A glutamate sat in the middle of the helical site on this target, a DUF1289 domain-containing protein from Nitrobacter winogradskyi, where both chains of the starting antibody Fv reached it. Nothing here was measured in a lab: every structure and outcome was computed.

Target: MSSSPDRIPCLNPHCRRTAARSSADDADAKIVCGKCWRLLPAEIRADWKKFTAHERRMRRRVERRIAKGSIRRETVEQVGRLLCARHDRIWQRIESYFTVQAQPVGLEGFLQEVGL

Starting design: VH: EVQLVESGGGLVKPGGSLRLSCAASGFAIKFNFMNWVRQAPGKGLEWVGRIYPFPPPPPTDYAAPVKGRFTISRDDSKNTLYLQMNSLKSEDTAVYYCTTPDYVDDGGKLGPYWGQGTLVTVSS VL: QSVLTQPPSVSGAPGQRVTISCTGSSSNIGGGNNVYWYQQLPGTAPKLIIYGNSNRASGVPDRFSASKSGPSASLAITGLQAEDEADYYCQSWDSSLGYLMVFGTGTKVTVL

Backbone model:
């Protein structure tokens, strides 16, 4: 039996960690475990933090305008497209980092993980 | 034209599971807030949960009675919303509806739209 | 969490006017969030009759009207007819937990 069809492997190819697949996840779902996340350059982690804060602010603004009846469907759709595009660009950088750095990142990531 | 069609309801025993579908046409569900609403027999309307249009994985929110047991998801390629219901209880017996929010449109009103509903009966 | 309060029932003779109140709070109607009204005939799905506080949905007769003031909304049915006998629900958005849908308790309209 495979390790689990209901598990998603960490995006780092040198990591054995997995996460539970929720029924909301599609077959292409991607995750990075917490330890491998700390291996990412600080600028990528900072970009992700900025994106998630921006997405939460935009979500609240859109929800408020829906409640007031003051937003067009086209505007909601365009906001969605732009946020998805920015999300995808960040994840492309994450994936590229692990692909380019796979050999040295694996060993060094493990040492950082265990405090060495 | 916008259309929502729920399916997948039926009879299930307590503790069981069921997955409801909401097939949408006339708009893309990927870019819309979508809600599930239910109505128990002889009772009022009750919000169940929603899924956001924003980036994967899309955020979801749930009413307290269903949190941890129900999961909303979507398949953008099929333009279909799902409600996975686990650990079902007799109080989950209801007609389940999917709905869209209200939007402003130059050519007229775009919602809120409702499906016809699908009945879930949880009984021993 | 929050619920909008409606009278359990109202009644009127044919041709009469009835009104249905919908009372919320500062986190929903009182915060300026839109109000919607649904008619539910026996054995059927809810049908939207009012959106955006006061706009009639397509095909809804002009004897249905609605307004809101502060934390409350009202639906009026003039020229009451037998087919108006139904359950009526108001609905808004509650900002206290991220603009969740909130429904009224429902009002049964009886035509005498």
């Amino acid at each position: 039996m495979s390790s689990s069809p209901d598990r998603i492997p960490c995006l780092n190819p040198h990591c054995r960690r997995t996460a539970a697949r929720s029924s909301a996840d599609d077959a292409d779902a991607k995750i990075v475990c917490g330890k491998c996340w700390r291996l990412l350059p600080a600028e990528i982690r900072a970009d992700w933090k900025k994106f998630t804060a921006h997405e939460r602010r935009m979500r609240r603004r859109v929800e408020r305008r829906i409640a007031k009846g003051s937003i067009r469907r086209e505007t909601v759709e365009q906001v969605g497209r732009l946020l998805c595009a920015r999300h995808d660009r960040i994840w492309q950088r994450i994936e590229s980092y692990f692909t380019v750095q796979a050999q040295p990142v694996g060993l060094e990531g493990f040492l950082q993980e265990v405090g060495l | 034209e916008v259309q929502l069609v729920e399916s997948g309801g039926g009879l299930v025993k307590p503790g069981g599971s069921l997955r409801l579908s909401c097939a949408a046409s006339g708009f893309a569900i990927k870019f819309n807030f979508m809600n599930w609403v239910r109505q128990a027999p002889g009772k009022g309307l009750e919000w169940v949960g929603r899924i956001y249009p924003f980036p994967p994985p899309p955020p979801t929110d749930y009413a307290a009675p269903v949190k941890g047991r129900f999961t909303i998801s979507r398949d953008d390629s099929k333009n279909t919303l799902y409600l996975q219901m686990n650990s079902l209880k007799s109080e989950d017996t209801a007609v389940y509806y999917c709905t869209t929010p209200d939007y402003v449109d130059d050519g007229g009103k775009l919602g809120p739209y409702w499906g016809q509903g699908t009945l879930v009966t949880v009984s021993s | 969490q929050s619920v909008l309060t409606q009278p359990p029932s109202v009644s009127g003779a044919p041709g009469q006017r009835v009104t249905i109140s919908c009372t919320g709070s500062s986190s929903n109607i009182g915060g300026g969030n839109n109000v919607y009204w649904y008619q539910q005939l026996p054995g059927t799905a809810p049908k939207l009759i009012i959106y955006g506080n006061s706009n009639r949905a397509s095909g809804v007769p002009d004897r249905f009207s609605a307004s809101k003031s502060g934390p409350s909304a009202s639906l009026a049915i003039t020229g009451l007819q037998a087919e108006d006998e139904a359950d009526y629900y108001c609905q808004s958005w509650d900002s206290s937990l991220g603009y969740l849908m909130v429904f009224g308790t429902g009002t049964k309209v009886t035509v005498l």

That glutamate, Glu63, formed a salt bridge with heavy Arg50. Binder residues are labelled heavy or light, all others are the target's, and numbering runs sequentially along each chain.

## Mutant 1: Both third loops

With proline in place of heavy Val104, glutamate in place of heavy Asp105 and tyrosine in place of light Trp93, predicted binding increased. The proline gave up a backbone hydrogen bond to Ile71, while the tyrosine still touched Ile66 and Ala67. The aspartate had sat near Glu74, whereas the glutamate lay against Arg72, possibly easing charge repulsion. All three swaps entered the running best.

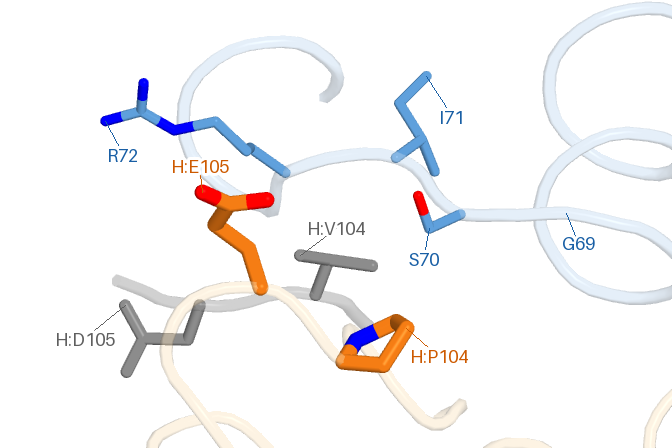
Heavy Pro104 and heavy Glu105 (orange) over the old side chains (gray), with target residues Gly69 to Arg72 (blue). Only one of the repeated predictions is pictured each time, with dashes for its possible hydrogen bonds; only those that persist from model to model count as bonds in the text.

## Mutant 2: Two prolines and an asparagine

Grafting on valine in place of heavy Pro56, alanine in place of heavy Pro57 and aspartate in place of light Asn33 greatly loosened the running best's predicted grip. The prolines had touched Asp26 and grazed Arg59, respectively, and the asparagine had hydrogen-bonded to Lys68. The mutant could not be placed reliably, perhaps because its proline-rich loop lost stiffness.

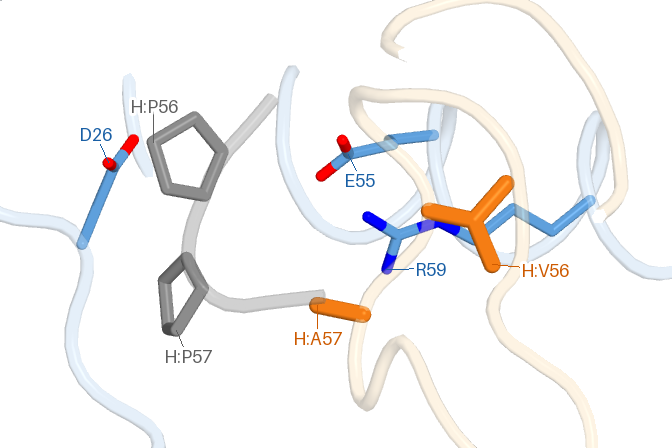
Heavy Val56 and heavy Ala57 laid onto the earlier pose, with Asp26, Glu55 and Arg59.

## Mutant 3: Polar groups in CDR-H2

Given aspartate in place of heavy Tyr52 and threonine in place of heavy Pro55, modelled engagement faded sharply. The tyrosine had rested against Arg59 and Glu63, and the proline against Leu83, Cys84 and His87. Neither replacement held a lasting contact, and Glu63 may have repelled the aspartate.

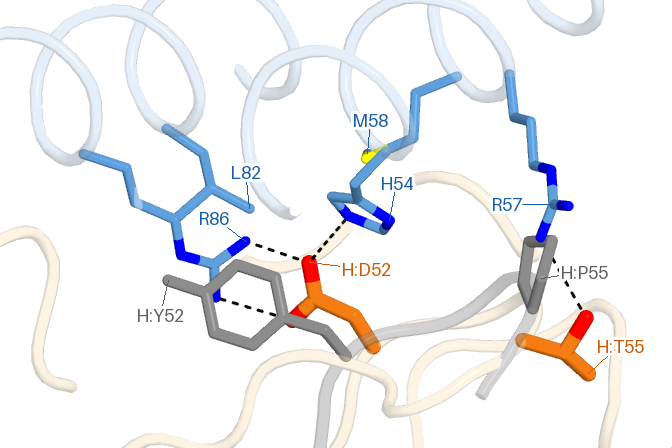
Heavy Asp52 and heavy Thr55 with His54, Arg57 and Met58, the old binder laid onto the new pose.

## Mutant 4: The CDR-L3 tyrosines

Basically, arginine in place of light Tyr93 and glycine in place of light Tyr99 pushed predicted binding far downward. Together the rings had covered Glu63, Arg64 and Ile66 through Lys68. No trustworthy pose emerged, plausibly because neither a flexible cation nor glycine could supply that broad surface.

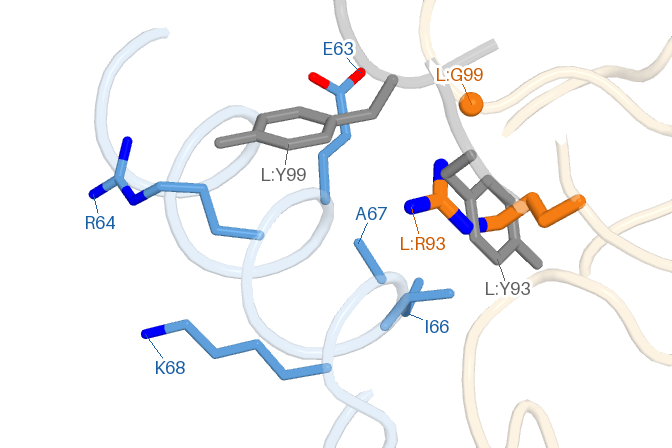
Light Arg93 and light Gly99, with Glu63, Arg64, Ile66, Ala67 and Lys68.

## Mutant 5: Three heavy-chain rings

Modelled with tyrosine in place of heavy Phe54, lysine in place of heavy Pro55 and leucine in place of heavy Tyr103, the binder seemed weaker. The new tyrosine lost phenylalanine's contacts with Arg59, Val76, Val79 and Gly80, suggesting that a hydroxyl suited this largely greasy patch poorly. The lysine lost a backbone hydrogen bond to Arg59, and the leucine no longer reached Ile71 or Val76.

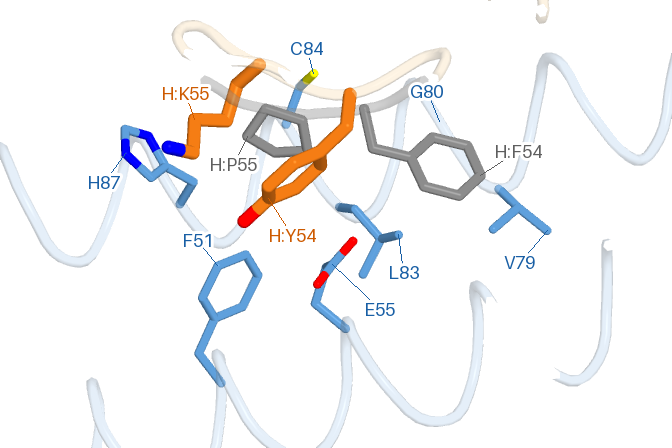
Heavy Tyr54 and heavy Lys55, with Glu55, Val79, Leu83 and His87.

## Mutant 6: Resizing the aromatics

Put simply, asparagine in place of heavy Tyr52, leucine in place of heavy Phe54 and tryptophan in place of light Tyr93 were predicted to make the binder stick far less tightly. The tryptophan kept Ile66 and Ala67, but the asparagine lost Glu63, and the leucine left Val76, Val79, Gly80 and Leu83. The smaller heavy-chain residues probably underfilled the site.

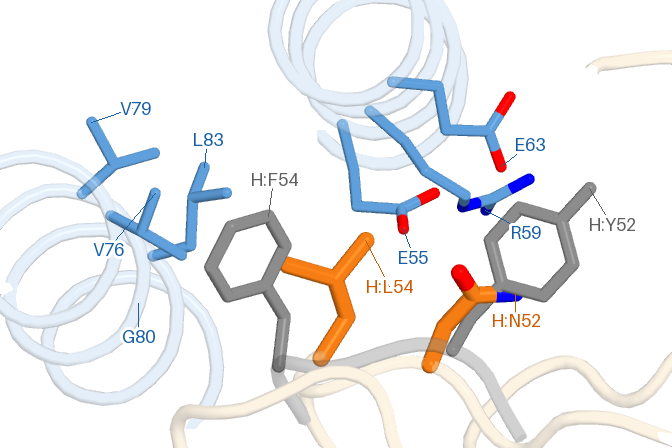
Heavy Asn52 and heavy Leu54, with Arg59, Glu63, Val79 and Leu83.

## Mutant 7: A glycine in, a glycine out

For glycine in place of heavy Asn32 and proline in place of light Gly98, the computed change in binding was a large decrease. The originals had only brushed the target, and neither replacement touched it consistently. Contacts did not explain the drop, though altered backbone flexibility might.

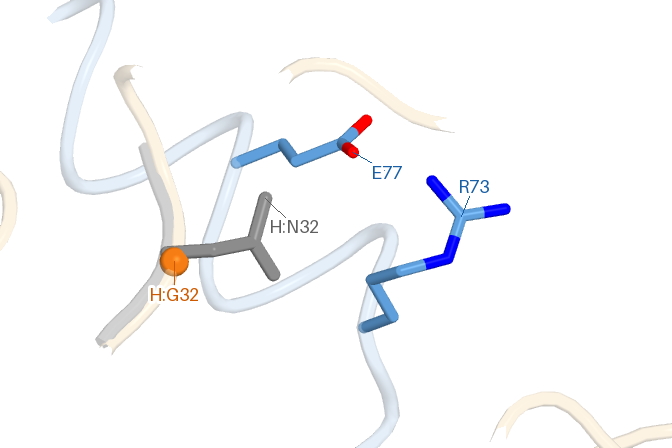
Glycine in place of heavy Asn32, with Arg73 and Glu77.

## Mutant 8: Both first loops

Putting glutamine in place of heavy Phe31 and arginine in place of light Asn33 loosened the predicted grip severely, leaving the pose uncertain. The phenylalanine had lain across Glu77, Gly80 and Arg81, where glycine likely left room for a flat ring. The arginine replaced a hydrogen-bond partner of Lys68 with a potentially repulsive charge.

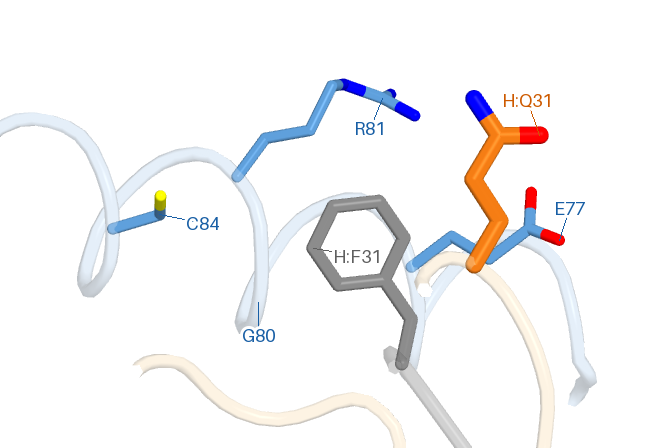
Glutamine in place of heavy Phe31, with Glu77, Gly80, Arg81 and Cys84.

## Mutant 9: Larger aromatics around Glu63

With tyrosine in place of heavy Phe33 and tryptophan in place of light Tyr99, predicted engagement faded. The tyrosine gained a hydrogen bond to Glu63, but heavy Arg50 lost its salt bridge there. The tryptophan shed contacts with Arg64, Ala67 and Lys68. One new bond apparently could not repay those losses.

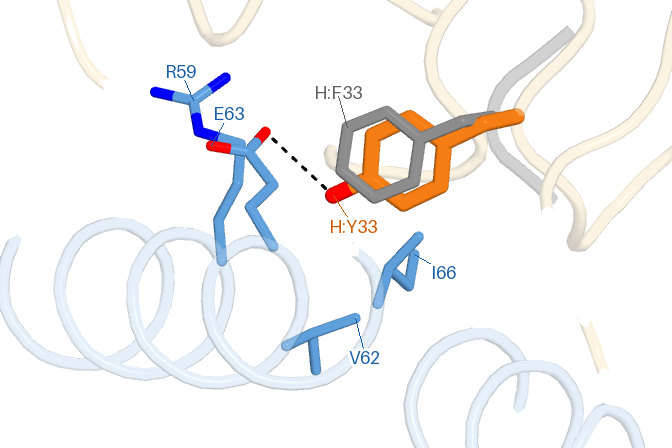
Tyrosine in place of heavy Phe33, with Val62, Glu63 and Ile66.

## Mutant 10: The neighbours of Ile66

Leucine in place of heavy Phe33, valine in place of heavy Tyr103 and tryptophan in place of light Tyr93 pushed computed binding steeply downward. All three original rings had touched Ile66. No dependable pose remained, possibly because shrinking two of them broke up that hydrophobic cluster.

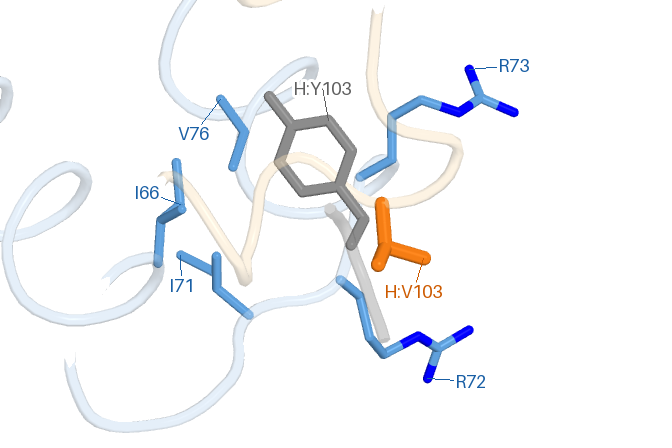
Heavy Val103 laid onto the earlier pose, with Ile66, Ile71, Arg73 and Val76.

## Mutant 11: A leucine and a hydroxyl

The mutant with proline in place of heavy Leu110 and phenylalanine in place of light Tyr99 looked like a weaker binder when modelled. The proline lost leucine's contact with Arg73. The phenylalanine kept Glu63, Arg64 and Ala67 but missed Lys68, hinting that the hydroxyl had extended the ring's reach.

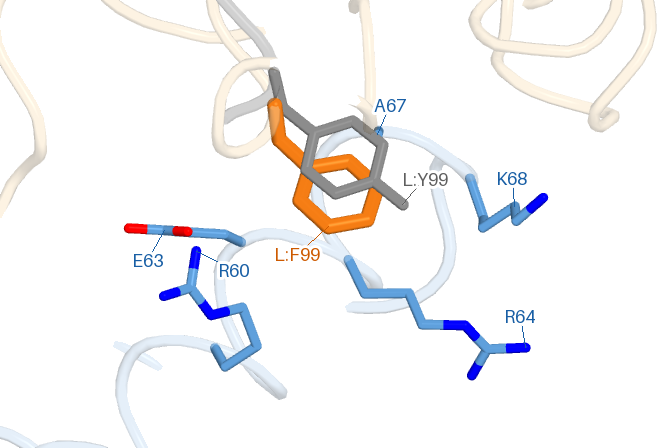
Phenylalanine in place of light Tyr99, with Glu63, Arg64, Ala67 and Lys68.

## Mutant 12: Rearranging charges

Histidine in place of heavy Arg50, with aspartate in place of both heavy Pro101 and light Asn33, left the binder predicted to stick about as before. The pose shifted, and these positions gave up Glu63, Ile66 and Lys68. In apparent compensation, Arg73 hydrogen-bonded to the histidine and formed a salt bridge with heavy Asp101, while heavy Lys30 paired with Asp88. Mutant 1 remained the running best.

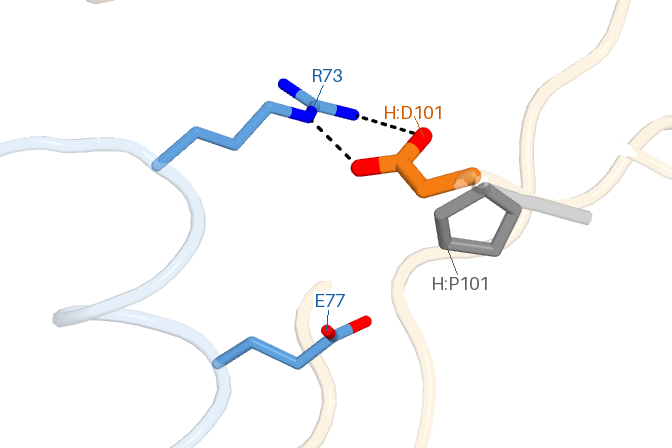
Heavy Asp101 with Arg73 and Glu77, the old binder laid onto the new pose.

## Mutant 13: Two hydroxyl side chains

Threonine in place of heavy Pro55 and tyrosine in place of heavy Asp102 brought a predicted increase in binding. The threonine kept the backbone hydrogen bond to Arg59 and bonded to Glu55 through both backbone and side chain; unlike proline, threonine can donate hydrogen bonds. The tyrosine settled against Gly69, whereas the aspartate had merely grazed Ile66. Both swaps joined the running best. Mutant 3 had carried the same threonine, suggesting that its trouble lay with heavy Asp52.

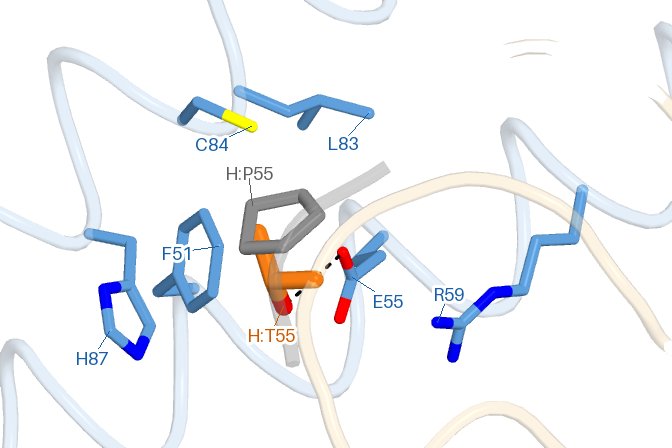
Threonine in place of heavy Pro55, with Glu55, Arg59, Cys84 and His87.

## Mutant 14: Swaps in three loops

Grafting on serine in place of heavy Phe33, valine in place of heavy Pro57 and aspartate in place of light Gly98 greatly loosened the modelled grip. The serine lost Ile66 and scarcely reached Glu63, the valine stayed peripheral, and heavy Thr55 lost its backbone bond to Glu55. The aspartate's new salt bridge with Arg60 was seemingly too little compensation.

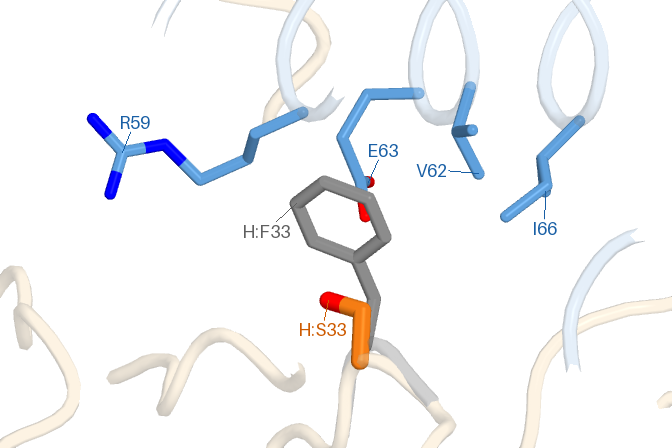
Serine in place of heavy Phe33, with Val62, Glu63 and Ile66.

## Mutant 15: A pair of histidines

With histidine in place of both heavy Thr55 and heavy Tyr102, expected engagement faded. Heavy His55 still touched Glu55 but lacked threonine's hydrogen bonds and its contacts with Cys84 and His87, perhaps because the ring fitted less snugly. Heavy His102 lost touch with Gly69.

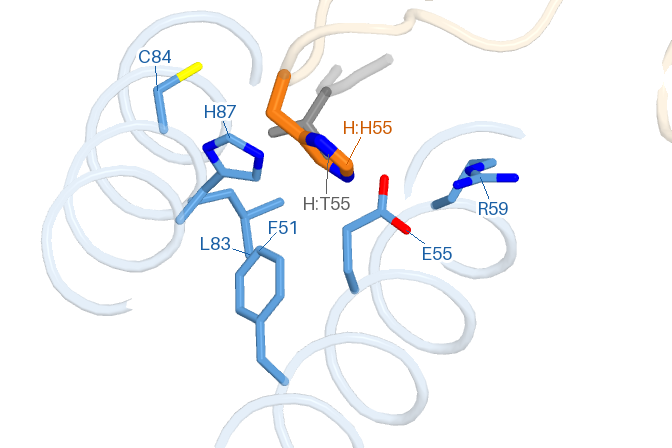
Histidine in place of heavy Thr55, with Glu55, Arg59, Cys84 and His87.

## What the predictions favored

The overall best was mutant 13, with a confidently modelled interface and far better predicted binding than the start. It carried heavy Thr55, heavy Tyr102, heavy Pro104, heavy Glu105 and light Tyr93.

Final design: VH: EVQLVESGGGLVKPGGSLRLSCAASGFAIKFNFMNWVRQAPGKGLEWVGRIYPFTPPPPTDYAAPVKGRFTISRDDSKNTLYLQMNSLKSEDTAVYYCTTPYYPEDGGKLGPYWGQGTLVTVSS VL: QSVLTQPPSVSGAPGQRVTISCTGSSSNIGGGNNVYWYQQLPGTAPKLIIYGNSNRASGVPDRFSASKSGPSASLAITGLQAEDEADYYCQSYDSSLGYLMVFGTGTKVTVL

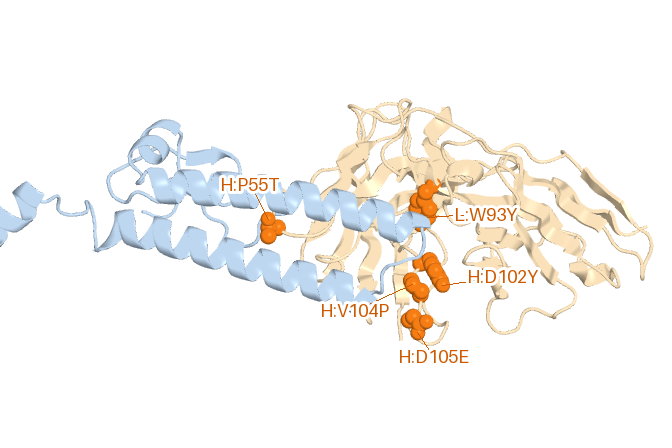
The final complex, with the target pale blue, the binder pale orange and side chains changed from the start as orange spheres.

Because swaps always came in groups, each position's role remained an inference. The predictions chiefly favored aromatic rings against the target's helices: heavy Phe54 on the patch around Val79 and Leu83, heavy Phe31 over Gly80, heavy Phe33 and heavy Tyr103 around Ile66, heavy Tyr52 against Arg59, and light Tyr93 and light Tyr99 by Ala67. Around those rings, they favored a small hydrogen-bond donor facing Glu55 and acidic side chains near Arg72 and Arg73, away from Glu74. Heavy Arg50 suited Glu63, although a shifted pose did about as well without it.

They disfavored mutants that shrank those rings, enlarged the ones beside Glu63, or traded broad packing for a lone polar bond. Proline and glycine swaps appeared in several steep losses, but both gains also involved a proline, so backbone changes had to be judged position by position.